The target is a DUF3244 domain-containing protein from Phocaeicola faecicola.

Target sequence: MKKQVLFSLLFSLLTLISADAQTFFTIENNWKNTSNKDRNSPLLSIEKGQLTISSDKTIEGLCIKIKDTTGHLISQEEICLAANSPHLIPTETLSPGKYLVEIRKGDNYILGYLEK

Starting nanobody, numbered sequentially along the chain: QVQLQESGGGLVQPGGSLRLSCAASGLTSGIIWNGWFRQAPGKEREFVAMITRSGSFTDYADSVKGRFTISRDNGKNTVYLQMDSLKPEDTAVYYCAATSDPSGGWRNVGGWDSWGQGTQVTVSS

Predicted complex (target, then binder):
């Protein structure tokens, strides 16, 4: 197989893998914890292609928003995040693309980047 | 209140480079997103690039990827746009922008709280 053909096949395979893989990382974390050694910031992670949020403390009234790159609100939910009980953030219906995930309680927020 | 002032615009030949600066003053501690937009004659203002306060995330319009680089110096409250391999199509007034809304900004013009006056970039042979 010619080197150019092999490169094209490898590029196509990498593109396929990238198109199917979800990427998530935290852009900004402004979850303010005064006082203690504990940072009670919720944690977002991807596991088996699923975006979850968890915390070691119960957080009532946690607002979760997903917006696209033009600022259009795609989904919004308000939950009570129980301590040590991860909550699945629904992303299966999202079209391939780039998204902002905002996690908010009052003045505390986390802003995440999601690419499907 | 945040005030933004662009500098570094000018005339340049195709293939040339320019570096734009955006100095921020006022209540800058609330800024979360910084961005650059541009408006060519007869066109709508369009997204060019954005960067988060931490510098950990950047995004670019497809038309400028690989040629433009956004960066920031938080010690100087200044955001930069390095523009390389300039084309006549890059001719526009360039505006810097900032927002304190974590869910605003990004590629949407309407999500930015503060704007500079603009600096002209002209790419012509």
């Amino acid at each position: 197989m010619k080197k150019q053909v092999l490169f094209s096949l490898l590029f196509s395979l990498l593109t396929l893998i990238s198109a199917d893989a979800q990427t998530f990382f935290t852009i900004e974390n402004n979850w303010k914890n005064t006082s203690n050694k504990d940072r009670n910031s919720p944690l977002l992670s991807i596991e088996k292609g699923q975006l979850t949020i968890s915390s070691d403390k119960t957080i009532e009234g946690l607002c979760i928003k997903i917006k696209d790159t033009t600022g259009h609100l795609i989904s919004q939910e308000e939950i009570c995040l129980a301590a040590n009980s991860p909550h699945l953030i629904p992303t299966e219906t999202l079209s391939p693309g780039k998204y902002l995930v905002e996690i908010r309680k009052g003045d505390n927020y986390i802003l995440g980047y999601l690419e499907k | 209140q945040v005030q933004l002032q662009e500098s570094g615009g000018g005339l340049v030949q195709p293939g040339g480079s320019l570096r734009l600066s955006c100095a921020a003053s006022g209540l800058t501690s609330g800024i979360i997103w910084n961005g650059w937009f541009r408006q060519a004659p007869g066109k709508e203002r369009e997204f060019v690039a954005m960067i988060t306060r931490s510098g950990s995330f950047t995004d670019y319009a497809d038309s400028v990827k690989g040629r433009f680089t956004i960066s920031r110096d938080n010690g100087k409250n200044t955001v930069y746009l390095q523009m390389d391999s300039l084309k006549p199509e890059d001719t526009a007034v360039y505006y810097c922008a900032a927002t304190s809304d974590p869910s605003g900004g990004w590629r949407n013009v309407g999500g930015w709280d503060s704007w500079g006056q603009g600096t002209q970039v002209t790419v012509s042979s």

All structures and binding outcomes here are computed predictions, not assay results.

## Design 1: T52K

The binder's T52, in CDR2, rests against target I27. When T52K is introduced, predicted binding weakens, so threonine stays. No reliable pose emerges, but a long, charged side chain plausibly fits poorly beside isoleucine.

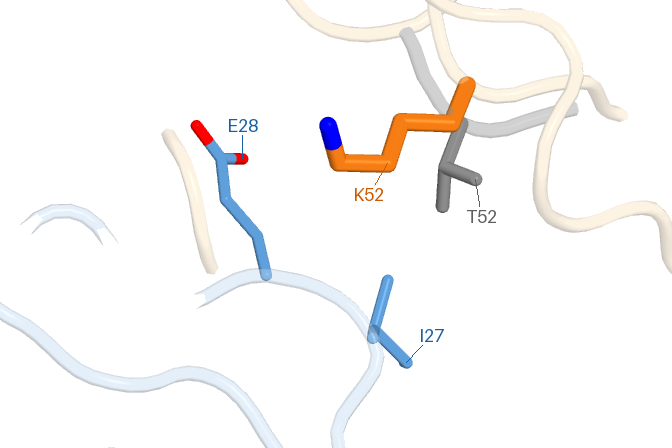
T52K near target I27 and E28, with the old side chain gray, the new one orange and target residues blue. Throughout, dashed lines are the polar contacts of just the one model drawn; some don't hold up in repeat predictions, and the text doesn't count them.

## Design 2: S54T

The binder's S54 hydrogen-bonds through its backbone to target E28. The S54T edit leaves predicted affinity about the same and is dropped. T54 has no stable contact, while binder R53 gains a salt bridge to E28, so gains and losses may cancel.

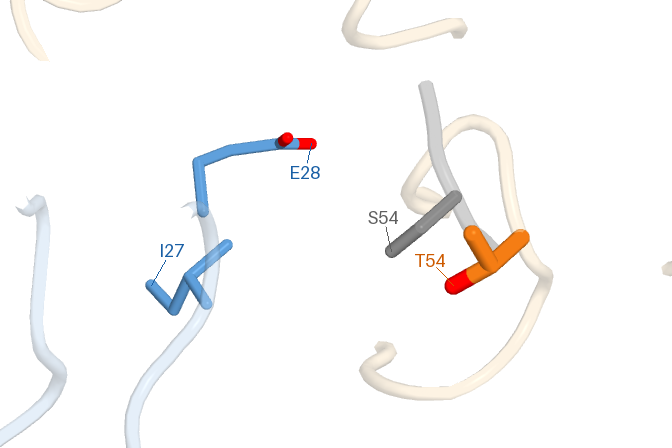
S54T beside target I27 and E28.

## Design 3: F57H

In CDR2, F57 lies against target F25, I27 and Y113. The computed result for F57H is weaker binding. The variant cannot be placed with confidence; the smaller, more polar histidine probably suits this hydrophobic patch less well.

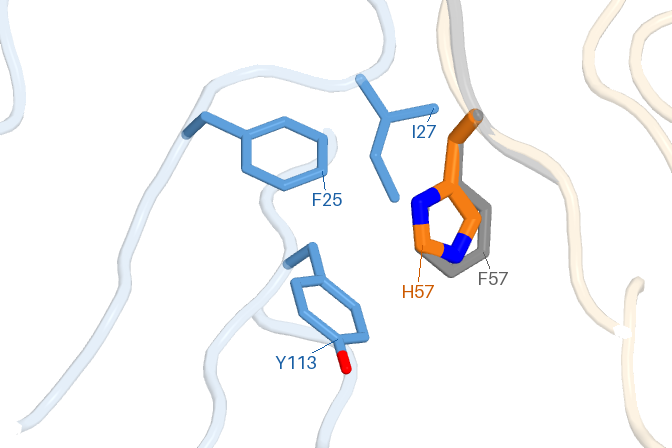
F57H laid onto the earlier pose, with target F25, I27 and Y113.

## Design 4: R107E

In CDR3, R107 touches target T69 and shares a backbone hydrogen bond with it, but sits near the positive target K98. The R107E variant is expected to bind far more tightly and becomes the best design so far.

E107 keeps the backbone bond and touches both T69 and T70 on the target, while binder D101 gains a salt bridge to target K67. Relief of repulsion is the likely reason, since no direct salt bridge from E107 to K98 appears.

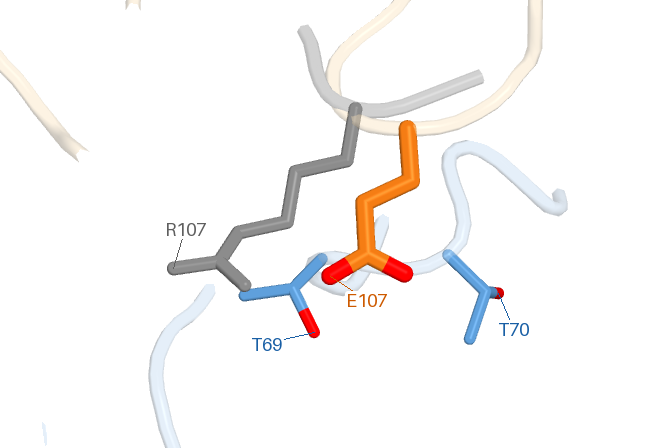
R107E with target T69 and T70, the old binder laid onto the new pose.

## Design 5: T52N/W106Y

Binder T52 now only grazes target I27, while W106 in CDR3 covers target D68, T69, K98, Y99 and L100. When T52N/W106Y is introduced, predicted binding improves, and both edits carry forward.

N52 hydrogen-bonds to the backbone of I27. Y106 sits against T69 and L100, with a backbone-to-backbone bond to T69. These bonds may outweigh the lost packing, though neither edit can be credited separately.

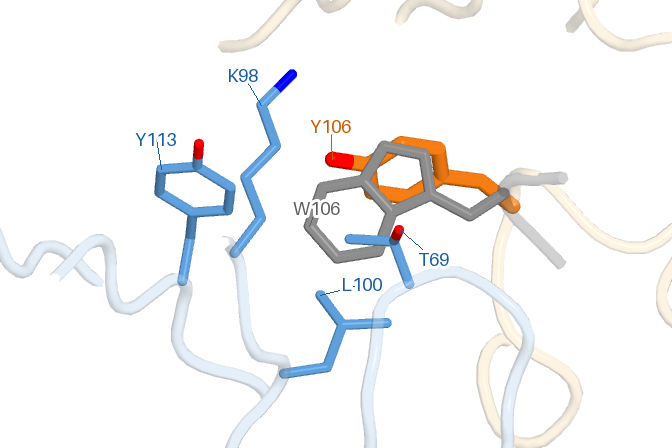
W106Y with target T69, K98, L100 and Y113, the old binder laid onto the new pose.

## Design 6: E107R

Binder E107 hydrogen-bonds to target T69 and also touches T70. Reverting it with E107R sharply decreases predicted affinity, so glutamate stays. Arginine retains the backbone bond but loses the other bond to T69 and again brings positive charge near target K98, supporting the repulsion explanation.

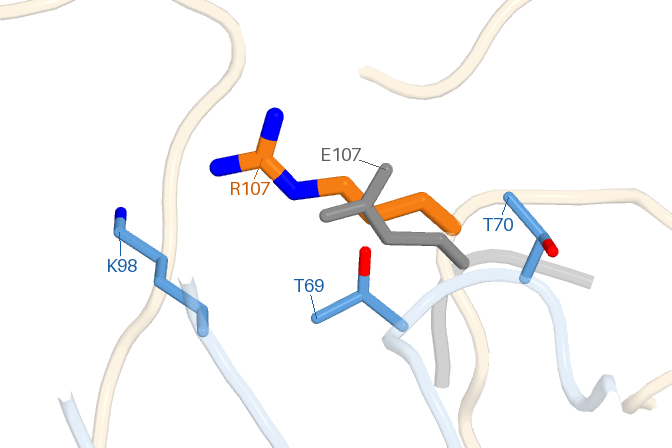
E107R with target T69, T70 and K98.

## Design 7: S56T

In the best design so far, S56 of CDR2 has no lasting target contact. Computed binding for S56T is essentially unaltered, and the edit is set aside. Threonine finds no steady partner either, which probably explains the indifference.

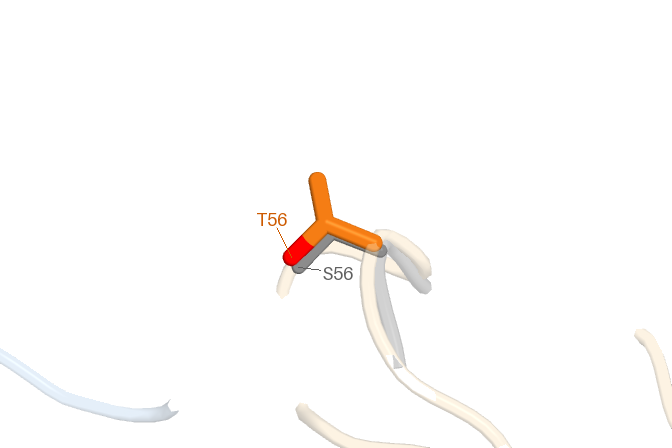
S56T, with no target residue close enough to draw.

## Design 8: F57R/S103D/Y106D

Binder F57 covers the hydrophobic patch, the S103 backbone bonds to target K67, and Y106 meets target T69 and L100. The F57R/S103D/Y106D variant is expected to bind far less tightly. It yields no dependable pose. Swapping two packed aromatic rings for charges is a likely cost, though the edits cannot be separated.

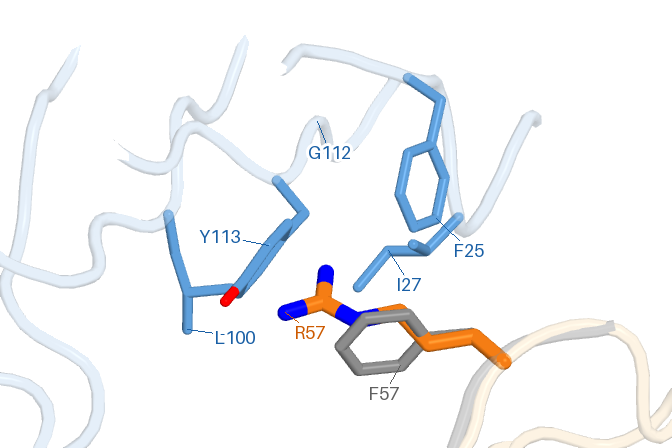
F57R laid onto the earlier pose, with target F25, I27, L100, G112 and Y113.

## Design 9: R53S

R53 in CDR2 only brushes target E28 at this stage. When R53S is introduced, predicted binding is essentially unchanged, so arginine stays. Serine hydrogen-bonds to E28 through both backbone and side chain, but these bonds may merely replace ones to water.

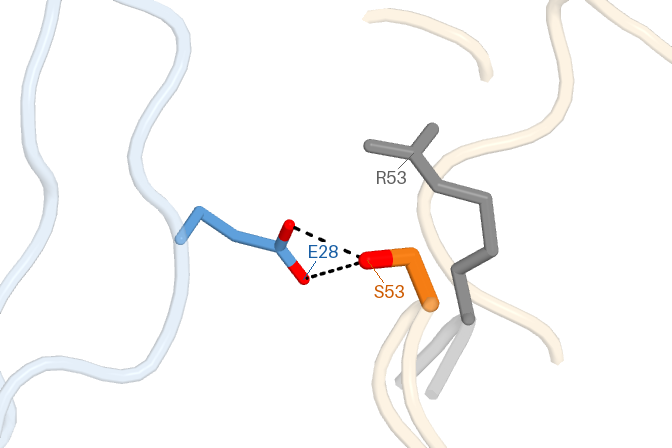
R53S beside target E28.

## Design 10: W33F/S56T/S103R

In CDR1, W33 hydrogen-bonds to target E28 and leans on target L111. Binder S56 has no steady partner, and the S103 backbone bonds to target K67. Together, W33F/S56T/S103R increases predicted affinity, giving a new best design so far.

F33 gives up the E28 bond and packs against target I27 and L111, while T56 reaches target F25. R103 keeps the backbone bond, despite approaching the positive target R104. Better hydrophobic packing may explain the gain. S56T was neutral alone, so any benefit from it presumably depends on its companions.

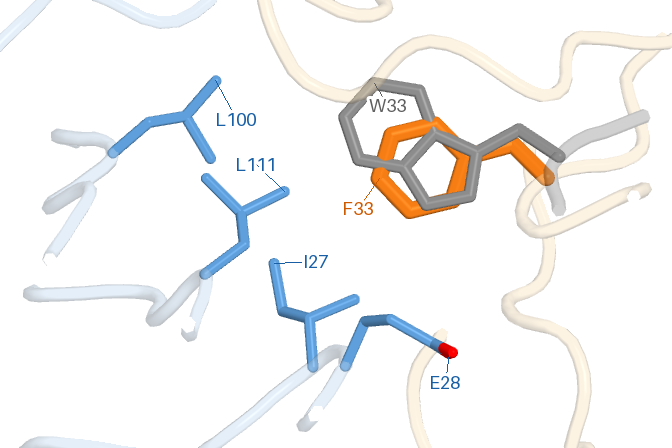
W33F with target I27, E28, L100 and L111.

## Design 11: N52D/P102R/G105I

Binder N52 bonds to the target's I27 backbone, P102 rests on target Y109, and G105 skims target T69, T70, G71 and L100. The computed result for N52D/P102R/G105I is much weaker binding. Without a trustworthy pose the cause is uncertain, but aspartate lacks asparagine's side-chain hydrogen-bond donor, and replacing proline and glycine could reshape CDR3.

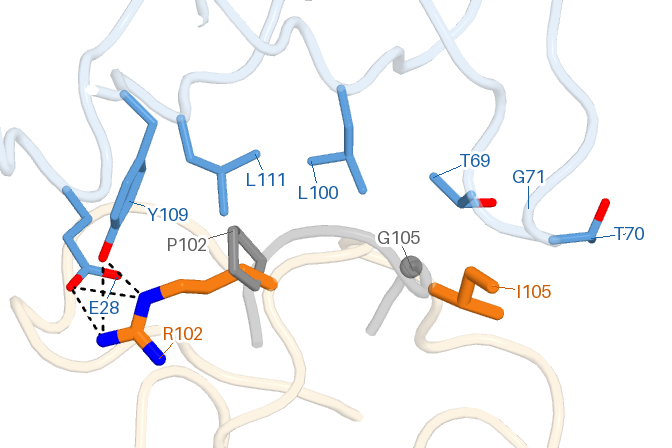
P102R and G105I with target residues including T69, T70, L100 and Y109.

## Design 12: R103K/G105N/Y106F

Binder R103 and Y106 make backbone bonds to target K67 and T69 respectively, while G105 hardly touches the target. The R103K/G105N/Y106F variant is expected to bind far less tightly. N105 gains contact with target T70, but both bonds disappear and F106 keeps only target L100. Losing backbone bonds suggests that the loop has shifted.

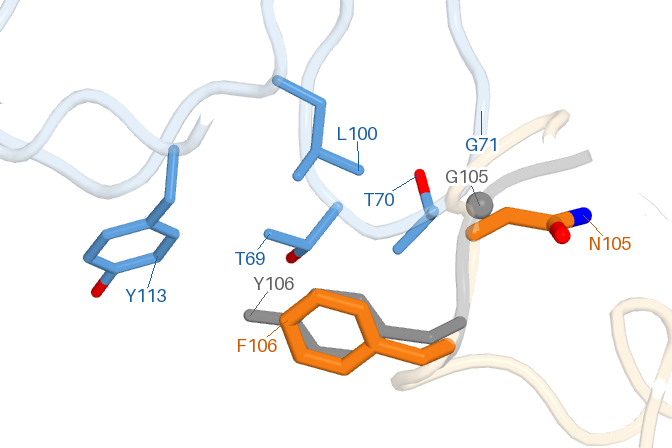
G105N and Y106F with target T69, T70, G71, L100 and Y113.

## Design 13: D59R/G104T/Y106R

In CDR2, D59 forms a salt bridge with target K98. Binder G104 grazes target G71, and Y106 lies on target T69 and L100. When D59R/G104T/Y106R is introduced, predicted binding is greatly weakened. No convincing pose results; likely costs include reversing the charge facing K98 and removing the aromatic ring.

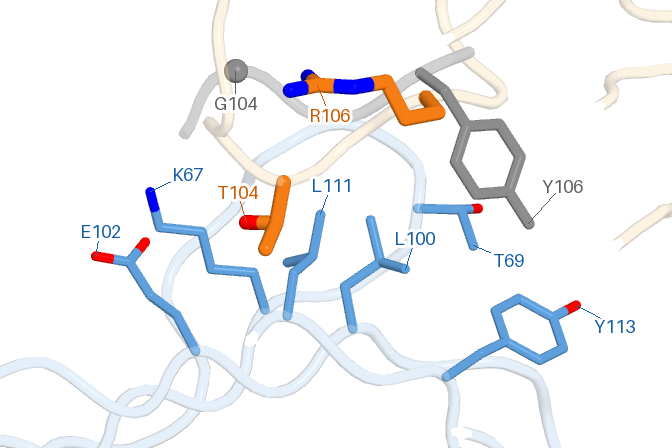
Y106R and G104T with target residues including K67, T69, L100 and E102.

## Design 14: T56S/R103S/Y106W

Binder T56 touches target F25, R103 bonds to target K67, and Y106 meets target T69 and L100. Restoring the starting residues with T56S/R103S/Y106W greatly decreases predicted affinity. Yet those contacts persist, and W106 even adds target I27 and Y113. The contacts do not explain this loss.

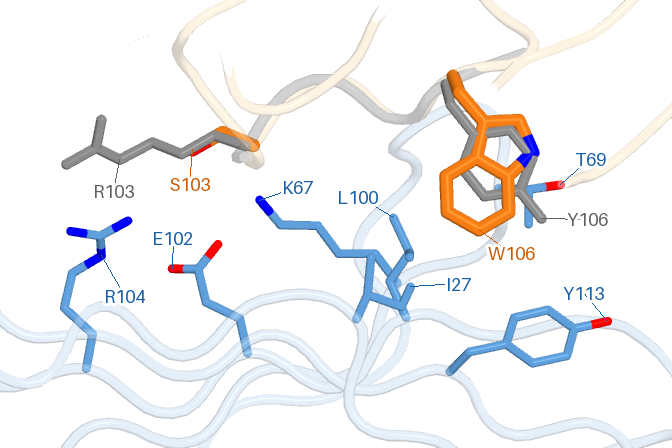
Y106W and R103S with target residues including I27, K67, T69, L100 and Y113.

## Design 15: R103N/G105Y/E107I

Binder R103 bonds to target K67, G105 skims the target's T69 loop, and E107 hydrogen-bonds to T69. Computed binding for R103N/G105Y/E107I is much weaker. Y105 presses on target T70 and G71, but N103 scarcely reaches K67, and binder positions 106 and 107 lose their bonds to T69. Bulk replacing glycine may help push the loops out of alignment.

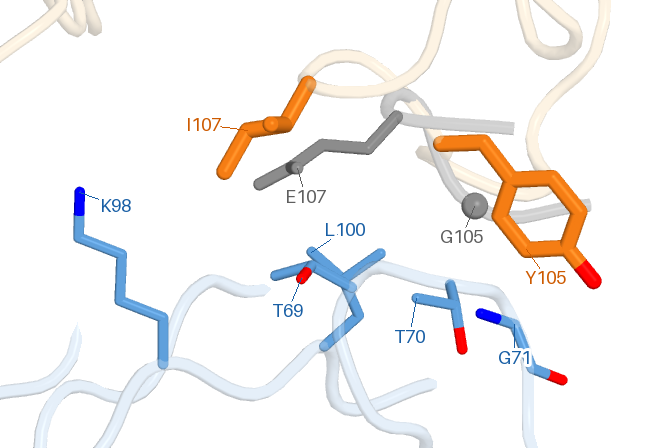
G105Y and E107I with target T69, T70, G71, K98 and L100.

## Design 16: F33M/D59Y/R103H

Binder F33 contacts target I27 and L111, D59 pairs with target K98, and R103 bonds to target K67. The F33M/D59Y/R103H variant is expected to bind far less tightly. M33 loses L111, and Y59 trades the salt bridge for packing against target K98 and Y113. H103 adds a hydrogen bond to target E102, apparently too little to compensate.

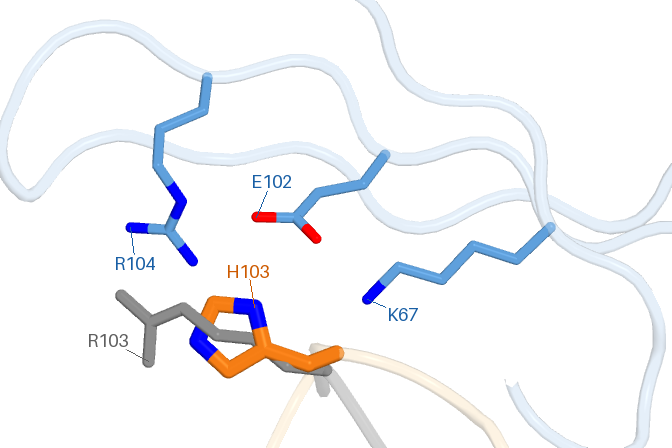
R103H with target K67, E102 and R104.

## Design 17: F33Y/N52D

Binder F33 sits on target I27 and L111, and N52 bonds to the I27 backbone. When F33Y/N52D is introduced, predicted binding weakens. Y33 keeps the same partners, whereas D52 loses the bond and binder T56 leaves target F25. This points toward N52D, although the added tyrosine hydroxyl could also cost something.

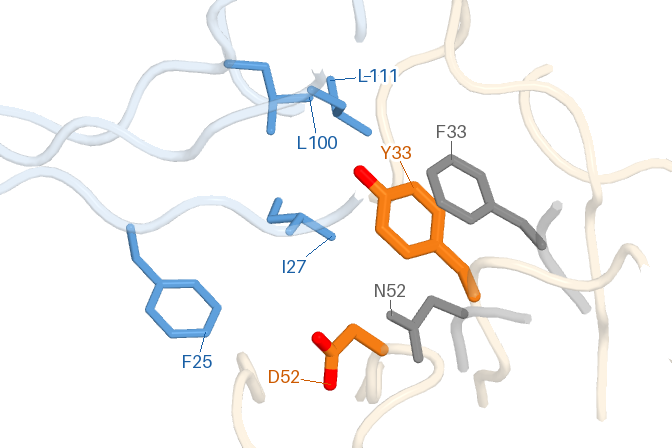
F33Y and N52D with target F25, I27, L100 and L111.

## Design 18: N52Q

Binder N52 both touches target I27 and bonds to its backbone. The N52Q edit decreases predicted affinity. Glutamine still touches I27 but bonds to target E28 instead, and binder T56 loses target F25. The extra methylene probably carries the amide past its preferred partner.

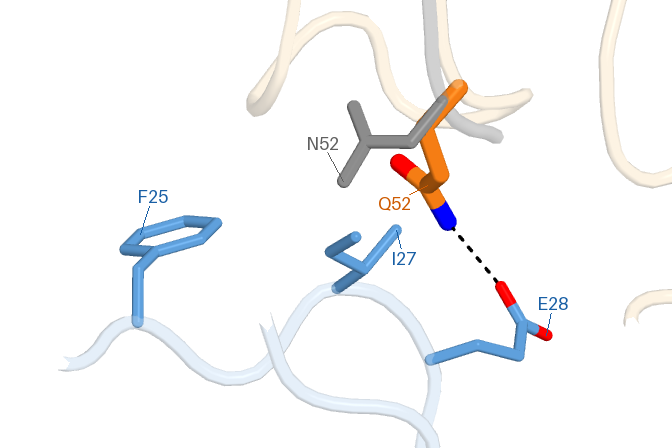
N52Q with target F25, I27 and E28.

## What the target wants

The best design overall carries W33F/T52N/S56T/S103R/W106Y/R107E. It has a confidently modelled interface and is predicted to bind far better than the start.

Final sequence: QVQLQESGGGLVQPGGSLRLSCAASGLTSGIIFNGWFRQAPGKEREFVAMINRSGTFTDYADSVKGRFTISRDNGKNTVYLQMDSLKPEDTAVYYCAATSDPRGGYENVGGWDSWGQGTQVTVSS

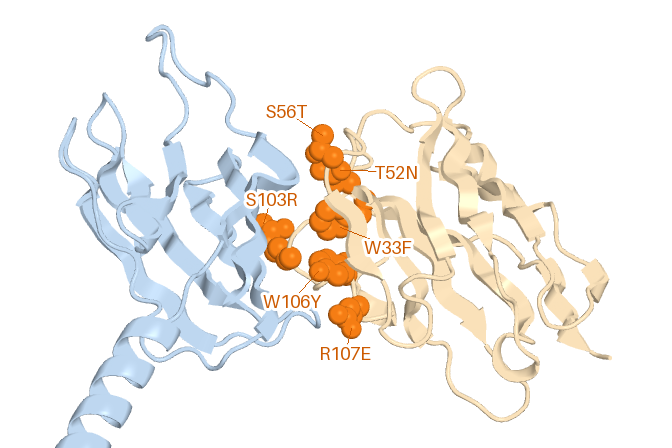
The final complex, with the target pale blue, the binder pale orange and side chains that differ from the start as orange spheres.

On the target's strands, the predictions favor hydrophobic rings: binder F57 over target F25, I27 and Y113, and binder F33 over target I27 and L111. Beside them, a short neutral amide at binder position 52 reaches the I27 backbone.

Near target K98, they favor acidic residues: binder D59 for the salt bridge and E107 in place of arginine, the clearest single-edit gain. Binder Y106, E107 and N108 hold the target's T69/T70 loop through hydrogen bonds, with the tyrosine also covering target L100. Binder P102 rests on target Y109, and the backbone of binder R103 holds target K67.

The predictions argue against positive charge near target K98, long side chains at binder position 52 and polar replacements for F57. Designs replacing binder D59, G104 or G105, or putting a charge at 106, also fare poorly, though always alongside other edits. Extra contacts alone are no guarantee of better predicted binding.